# Antibody Fv designs against a bacterial cupin domain-containing protein

The target is a bacterial cupin domain-containing protein: MLTNPFTGQTIEFLSEDEGLLVMESSYRPGGAPAPAHLHPSQEERFTVLSGAVETVIDGEPRTLREGDELVISAGTPHVFGGHATEPGTVRWEVRPALRTREFFERLHAALEGNADPDAPGSQEAIAAFDFADYEDVFRAT

The starting Fv, with VH and VL each numbered sequentially, is: VH: EVQLQQSGAELVKPGASVKLSCTASGFTITSYDMHWVKQRPEQGLEWIGRIIPYSGYIKYDPKFQGKATITADTSSNSAYLQLSSLTSEDTAVYYCSRSSWFVPEWYWGQGTLVTVSA VL: DIQMTQSPSSLSASLGGKVTITCKASQDLLNLFAWYQHKPGKGPRLLIHYASNLHPGIPSRFSGSGSGRDYSFSISNLEPEDIATYYCLQQLMSETFGGGTKLEIK

Folding the sequences together gives this model.
Amino acid sequence: MLTNPFTGQTIEFLSEDEGLLVMESSYRPGGAPAPAHLHPSQEERFTVLSGAVETVIDGEPRTLREGDELVISAGTPHVFGGHATEPGTVRWEVRPALRTREFFERLHAALEGNADPDAPGSQEAIAAFDFADYEDVFRAT
Amino acid sequence: EVQLQQSGAELVKPGASVKLSCTASGFTITSYDMHWVKQRPEQGLEWIGRIIPYSGYIKYDPKFQGKATITADTSSNSAYLQLSSLTSEDTAVYYCSRSSWFVPEWYWGQGTLVTVSA
Amino acid sequence: DIQMTQSPSSLSASLGGKVTITCKASQDLLNLFAWYQHKPGKGPRLLIHYASNLHPGIPSRFSGSGSGRDYSFSISNLEPEDIATYYCLQQLMSETFGGGTKLEIK
């Protein structure tokens, strides 16, 4: 299980079969979401298993609650993260999987080793994570 | 050791263009977002836009669409702001700044004063 | 295009007092929202990120709250070094500063 020390998001990898990556992710109340981004060739499906999460799709904010589903098409800019006051858990599916698991594992290794970004050496270690290596799975917007 | 060194003050005539530079040292701009911010005392701070140098993605505040052009040159580790069709409203201090996905605090250059005068 | 309305535009308060500044956004920001202090001749200084998270090294007399479209920022136990202009900043998918609040201490 991966943990983001800045946002409190967790990721558990459940399966990867026939190019479909299935994860479970949890979000703490008031944790910051990942910045706006897109996935150039991957579709994401989220199913809210419990609580609530927040999204912004094409600039439009929406709260998702237990039982809600969301599909984010390839190339669509979005923000996805925790709700201000409620925890949330989602089933998270990515197709095609590509290097998404590797991306999160390397990203979280950089984040967990540098939980205080203002500590000496932390900025250099975080900067060593190169988003350009993963443009096939993640592009900031 | 981390520094954003901005180009010197500019005195320019209305209708002209100017190109400001911001050179990074102590880090590589490809690992960060590079921003430009305008400051006039009566208007406060105004975000102009950002460039993401590794992808070339650029986002502008709508108020600066057509006025500002942001570019980056990774070989010189620099970001640029070009302002066109200058008027007295463009007289301001212009800051470059960097941000990253992981670090909430922006790092700021020293600012460049642009004065538009006949 | 997100509009940010920051109030008040100026404040005057006594040492040791408390002030509150507000920002209202034209749409929900999902707490992607920060407060900055700006003094002449210096770059803006981050005080609070993600609406309520005190940035490391910032005194606890600074605080932020709010969600959705409505955000508040407070300084308690005002000190002379708090004389500055304060800005809110939305960071949803772009950046927009509020109009700023000049704080004077009498």

All structures are computed, and each effect comes from comparing predicted interfaces rather than from measurement.

## The heavy-chain loops and their light-chain neighbours

Judged against the starting design, VH W101D + VL N31V + VL L32F confers greatly diminished predicted binding. Originally, VH Trp101 lies against target Ala34, Pro35, Leu107, Phe131 and Phe138, while VL Leu32 meets target Pro33 and VL Asn31 grazes target Ala84. The variant cannot be placed reliably. Burying a carboxylate among nonpolar residues is plausibly costly, although no edit is tested alone.

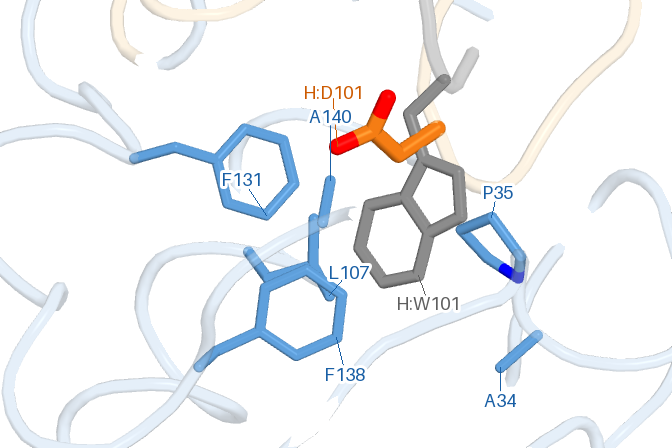
VH W101D beside target Pro35, Phe131 and Phe138, with the old side chain gray, the new one orange and target residues blue. Here and below, any dashes link polar atoms that lie close in one sampled model; only those that persist from model to model count as bonds in the text.

In this model, VH R50T + Y54K + Y57L appears to leave the binder far worse at binding, again without a dependable pose. In the incumbent, VH Arg50 and Tyr54 hydrogen-bond to the target backbone at Thr141 and Ala140, respectively. VH Tyr54 also covers target Phe131, Ala132 and Glu135, and VH Tyr57 rests on Thr141. Together, the edits probably dismantle CDR-H2's hold on the target's C-terminus.

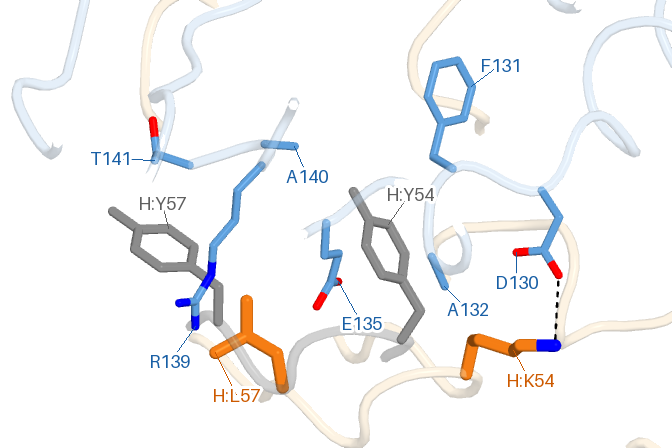
VH Y54K + Y57L near target Phe131, Glu135, Ala140 and Thr141.

Introducing VH W101M alone keeps predicted affinity about level, and the starting design remains the incumbent. Methionine retains target Pro35, Phe131 and Phe138, exchanging Ala34 and Leu107 for Ala140. A flexible hydrophobic side chain can apparently stand in for the indole here.

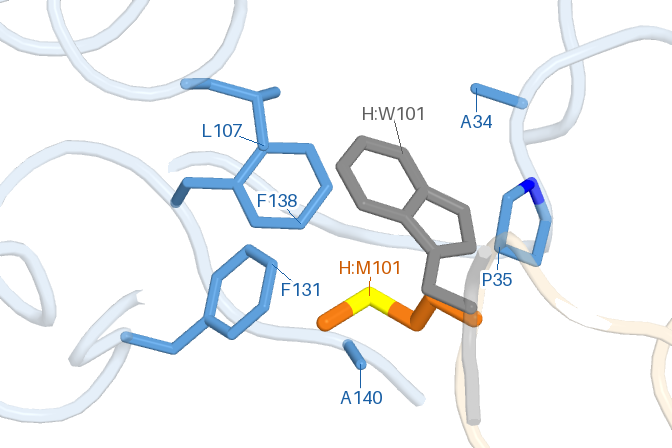
VH W101M among target Pro35, Phe131, Phe138 and Ala140.

Consider VH W101F + VH F102I + VL N31Y. Relative to the incumbent, modelled affinity is essentially unchanged, and the set is not adopted. VH Phe101 keeps tryptophan's partners except target Leu107, VH Ile102 adds target Phe129, and VL Tyr31 settles against target Gly30 and Ala84. VL Met93, however, loses target Val56. Gains and losses may be cancelling.

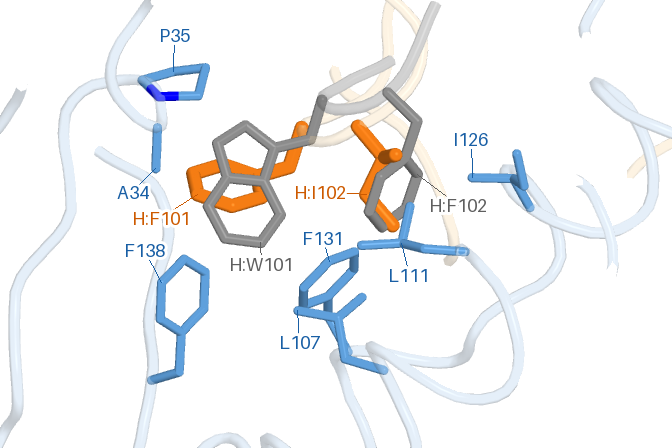
VH W101F + F102I with target Pro35, Leu111, Ile126, Phe131 and Phe138.

For VH F102I alone, the predicted outcome is a gain of affinity, and this design becomes the incumbent. Phenylalanine contacted target Leu107, Leu111, Ile126 and Phe131. Isoleucine gives up Ile126 but adds Ala110, Asn114 and Phe129, while VH Ser31 gains a hydrogen bond to target Asp130. A compact, branched side chain may fit this largely helical, hydrophobic patch more easily than a flat ring.

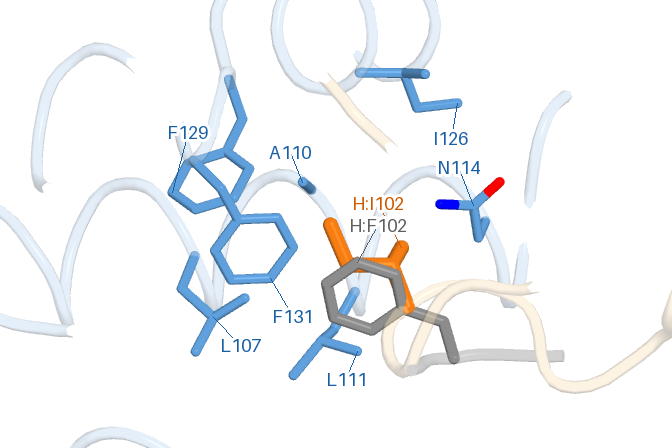
VH F102I among target Leu107, Ala110, Leu111, Asn114, Phe129 and Phe131.

## The contacts around the target's C-terminus and strands

Judged against the new incumbent, VH R50S + VL L32F + VL L92Y confers sharply diminished predicted binding. VH Ser50 loses arginine's hydrogen bond to the target's Thr141 backbone. VL Phe32 keeps target Pro33 and adds Val79, but VL Tyr92 only brushes target Val56, against which leucine sat firmly. The lost bond and the looser strand contact are both plausible causes.

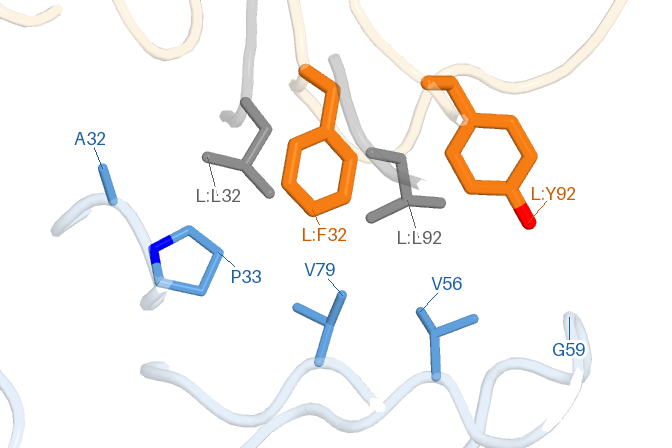
VL L32F + L92Y near target Pro33, Val56, Gly59 and Val79.

In this model, VH T30R + D33Y + Y57F appears to leave the binder better at binding, and all three edits are carried forward. VH Thr30 and Asp33 scarcely reached the target. Arg30 now forms a salt bridge with target Asp130 and lies against Ala132, while Tyr33 meets target Thr141. VH Phe57 keeps Thr141 and extends to target Leu38 and Arg139.

The pose also shifts: VH Tyr32 and Trp101 gain hydrogen bonds to the target backbone at Ala127 and Pro35, respectively, and VH Ile102 leaves target Asn114 and Phe129. Charge pairing and broader aromatic packing may both help, but the credit cannot be divided.

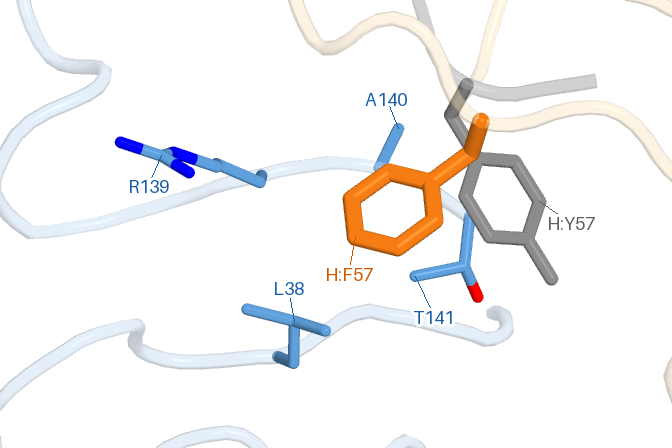
VH Y57F beside target Leu38, Arg139 and Thr141.

## The heavy-chain contacts around target Phe131

Introducing VH W101Y lowers predicted affinity. In the incumbent, tryptophan touches target Ala34, Pro35, His37, Phe131, Phe138 and Ala140, and hydrogen-bonds to the backbone of Pro35 and Ala36. Tyrosine retains only Phe131 and Ala140. Since methionine was tolerated earlier, size alone is an unlikely explanation. The hydroxyl may suit this site poorly, or the shifted pose may depend more on tryptophan.

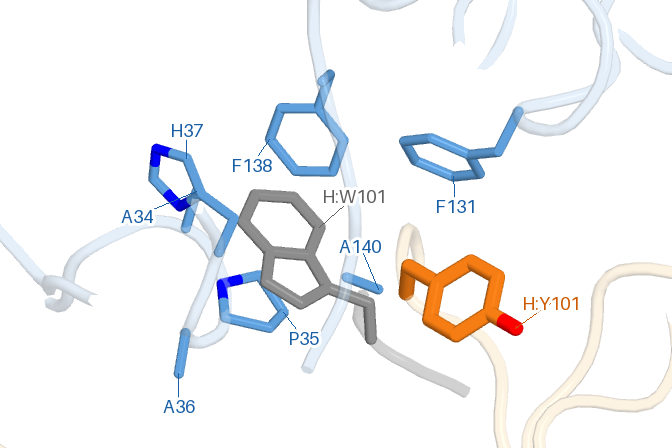
VH W101Y near target Pro35, Ala36, His37, Phe131 and Ala140.

Consider VH Y54F + I102T + P104V. Modelled affinity falls below the incumbent's. Without its hydroxyl, VH Phe54 loses the hydrogen bonds to the target backbone at Phe138 and Ala140, keeping contact only with Ala132 and Glu135. The more polar VH Thr102 leaves target Ile126 and Phe131, although its backbone bonds to Asn114. Neither residue at VH 104 makes steady contact. The pose moves and the VH Arg30 salt bridge breaks, so several losses probably contribute.

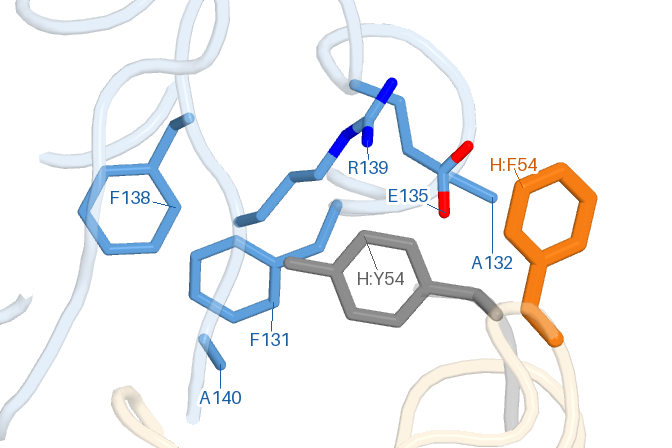
VH Y54F beside target Ala132, Glu135, Phe138 and Ala140.

For VH S100Y, the prediction is a loss of affinity. Serine only skimmed target Ala127, whereas tyrosine presses against Ile126, Ala127 and Phe131. However, VH Ile102 and Val103 both lose target Ile126 and pick up Phe6, and VH Tyr32 loses its hydrogen bond. The added ring seems to displace neighbours that were already well seated.

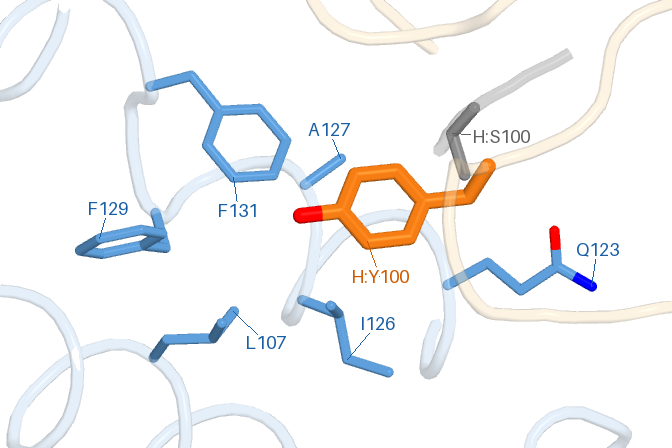
VH S100Y against target Ile126, Ala127 and Phe131.

Judged against the incumbent, VH Y32M confers no appreciable change in predicted binding and is not retained. Methionine still lies on target Ala127 but lacks tyrosine's hydrogen bond to its backbone. That bond therefore appears dispensable when the packing survives.

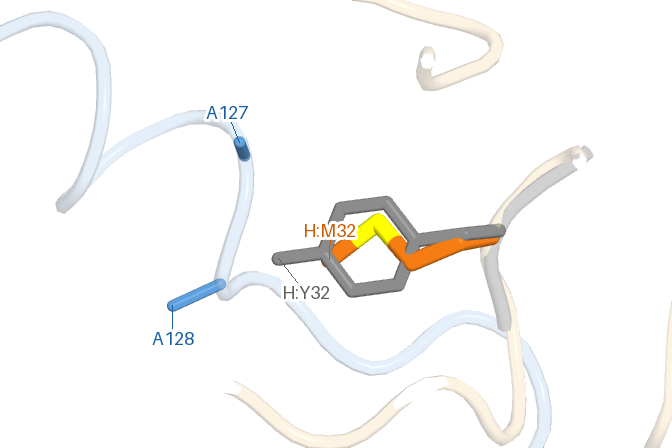
VH Y32M beside target Ala127 and Ala128.

## The target's glycine-rich loop and adjoining surfaces

In this model, VL Y50I appears to leave the binder no better or worse at binding, so the incumbent stands. Tyrosine spans target Gly30 to Pro33 and hydrogen-bonds to the Gly31 backbone, whereas isoleucine touches only Ala32. VL Leu30 picks up target Pro33, which may compensate, but the contacts do not fully explain this tolerance.

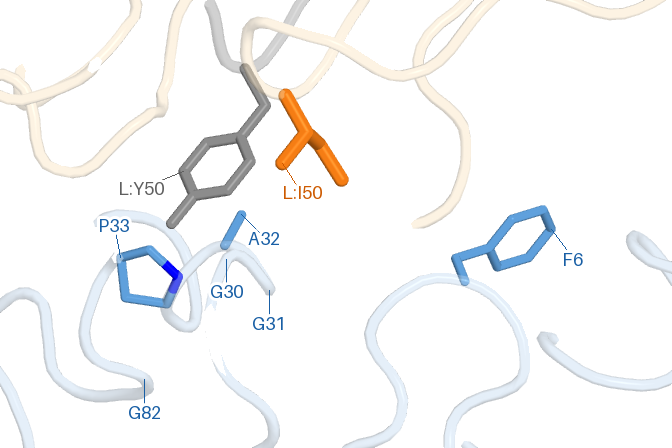
VL Y50I beside target Gly30, Gly31, Ala32 and Pro33.

Introducing the reversion VH I102F lowers predicted affinity. Both side chains contact target Ile126 and Phe131, but phenylalanine trades Leu111 for Leu107. Isoleucine is thus preferred in both backgrounds. Because the starting phenylalanine did reach Leu111, overall fit is a likelier reason than that one contact.

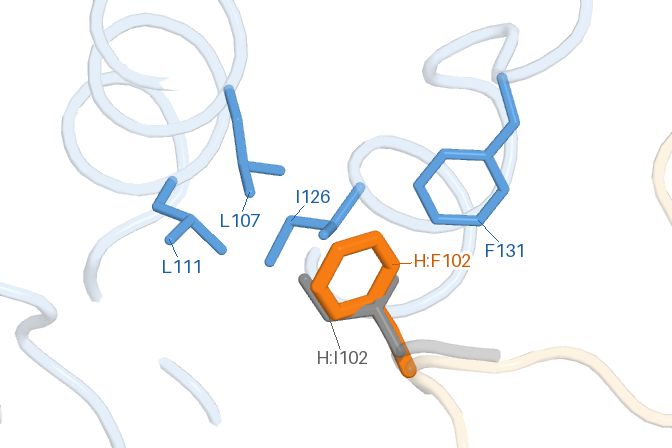
VH I102F among target Leu107, Leu111, Ile126 and Phe131.

Consider VH Y33S + VH R50G + VL Y50F. Relative to the incumbent, computed affinity is greatly lowered. Both VH positions lose their hold on target Thr141, and a new bond from VH Lys59 to its backbone does not rescue the design. VL Phe50 touches only target Thr7 and Ala32, without tyrosine's bond to Gly31. As isoleucine was tolerated at VL 50, the VH edits are the likelier cause.

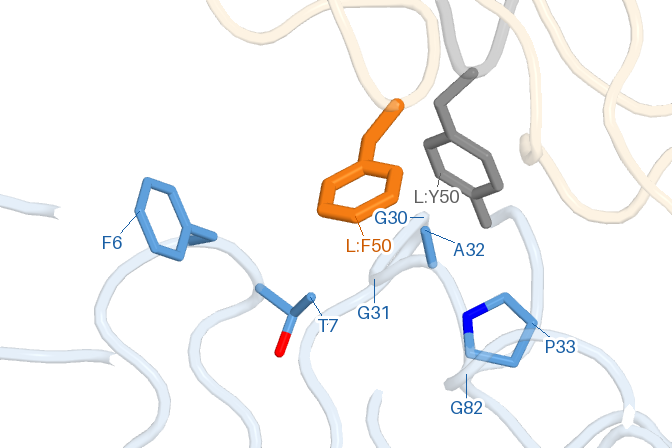
VL Y50F near target Thr7, Gly31 and Ala32.

## What the target asks of a binder

The best design carries VH T30R + D33Y + Y57F + F102I and is predicted, with a confidently modelled interface, to bind far better than the start: VH: EVQLQQSGAELVKPGASVKLSCTASGFTIRSYYMHWVKQRPEQGLEWIGRIIPYSGFIKYDPKFQGKATITADTSSNSAYLQLSSLTSEDTAVYYCSRSSWIVPEWYWGQGTLVTVSA VL: DIQMTQSPSSLSASLGGKVTITCKASQDLLNLFAWYQHKPGKGPRLLIHYASNLHPGIPSRFSGSGSGRDYSFSISNLEPEDIATYYCLQQLMSETFGGGTKLEIK

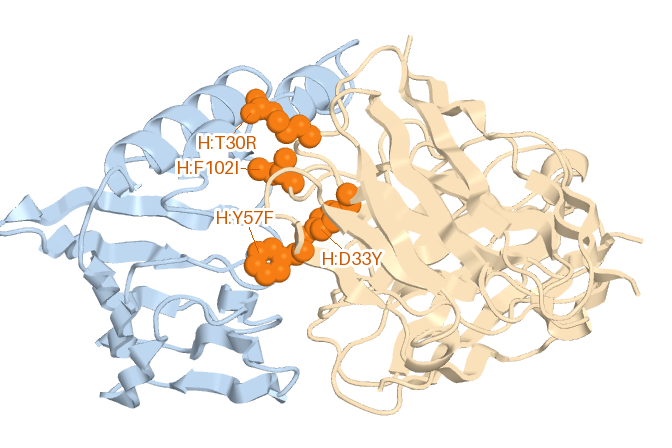
The final complex, with the target pale blue, the binder pale orange and side chains that differ from the start as orange spheres.

The predictions favor a binder anchored by its heavy chain around target Phe131 and the C-terminus. VH 101 suits a large hydrophobic residue: tryptophan is retained, and methionine is tolerated in the starting background. At VH 102, isoleucine is preferred to phenylalanine against target Leu111, Ile126 and Phe131.

On evidence from combined edits only, they also favor VH Arg50 and Tyr54 as hydrogen-bond donors to the C-terminal backbone, aromatic rings at VH 33 and 57 around target Thr141, and a positive charge at VH 30 opposite target Asp130. VL Leu30, Leu92 and Met93 supply nonpolar cover for target Val56, while VH 32 and VL 50 each accept a nonaromatic hydrophobic replacement.

The models argue against tyrosine at VH 100 or 101. Less conclusively, they disfavor aspartate at VH 101, threonine at VH 102 and shortening VH Arg50. Every design that replaces that arginine is predicted to bind far worse, although each also carries other edits.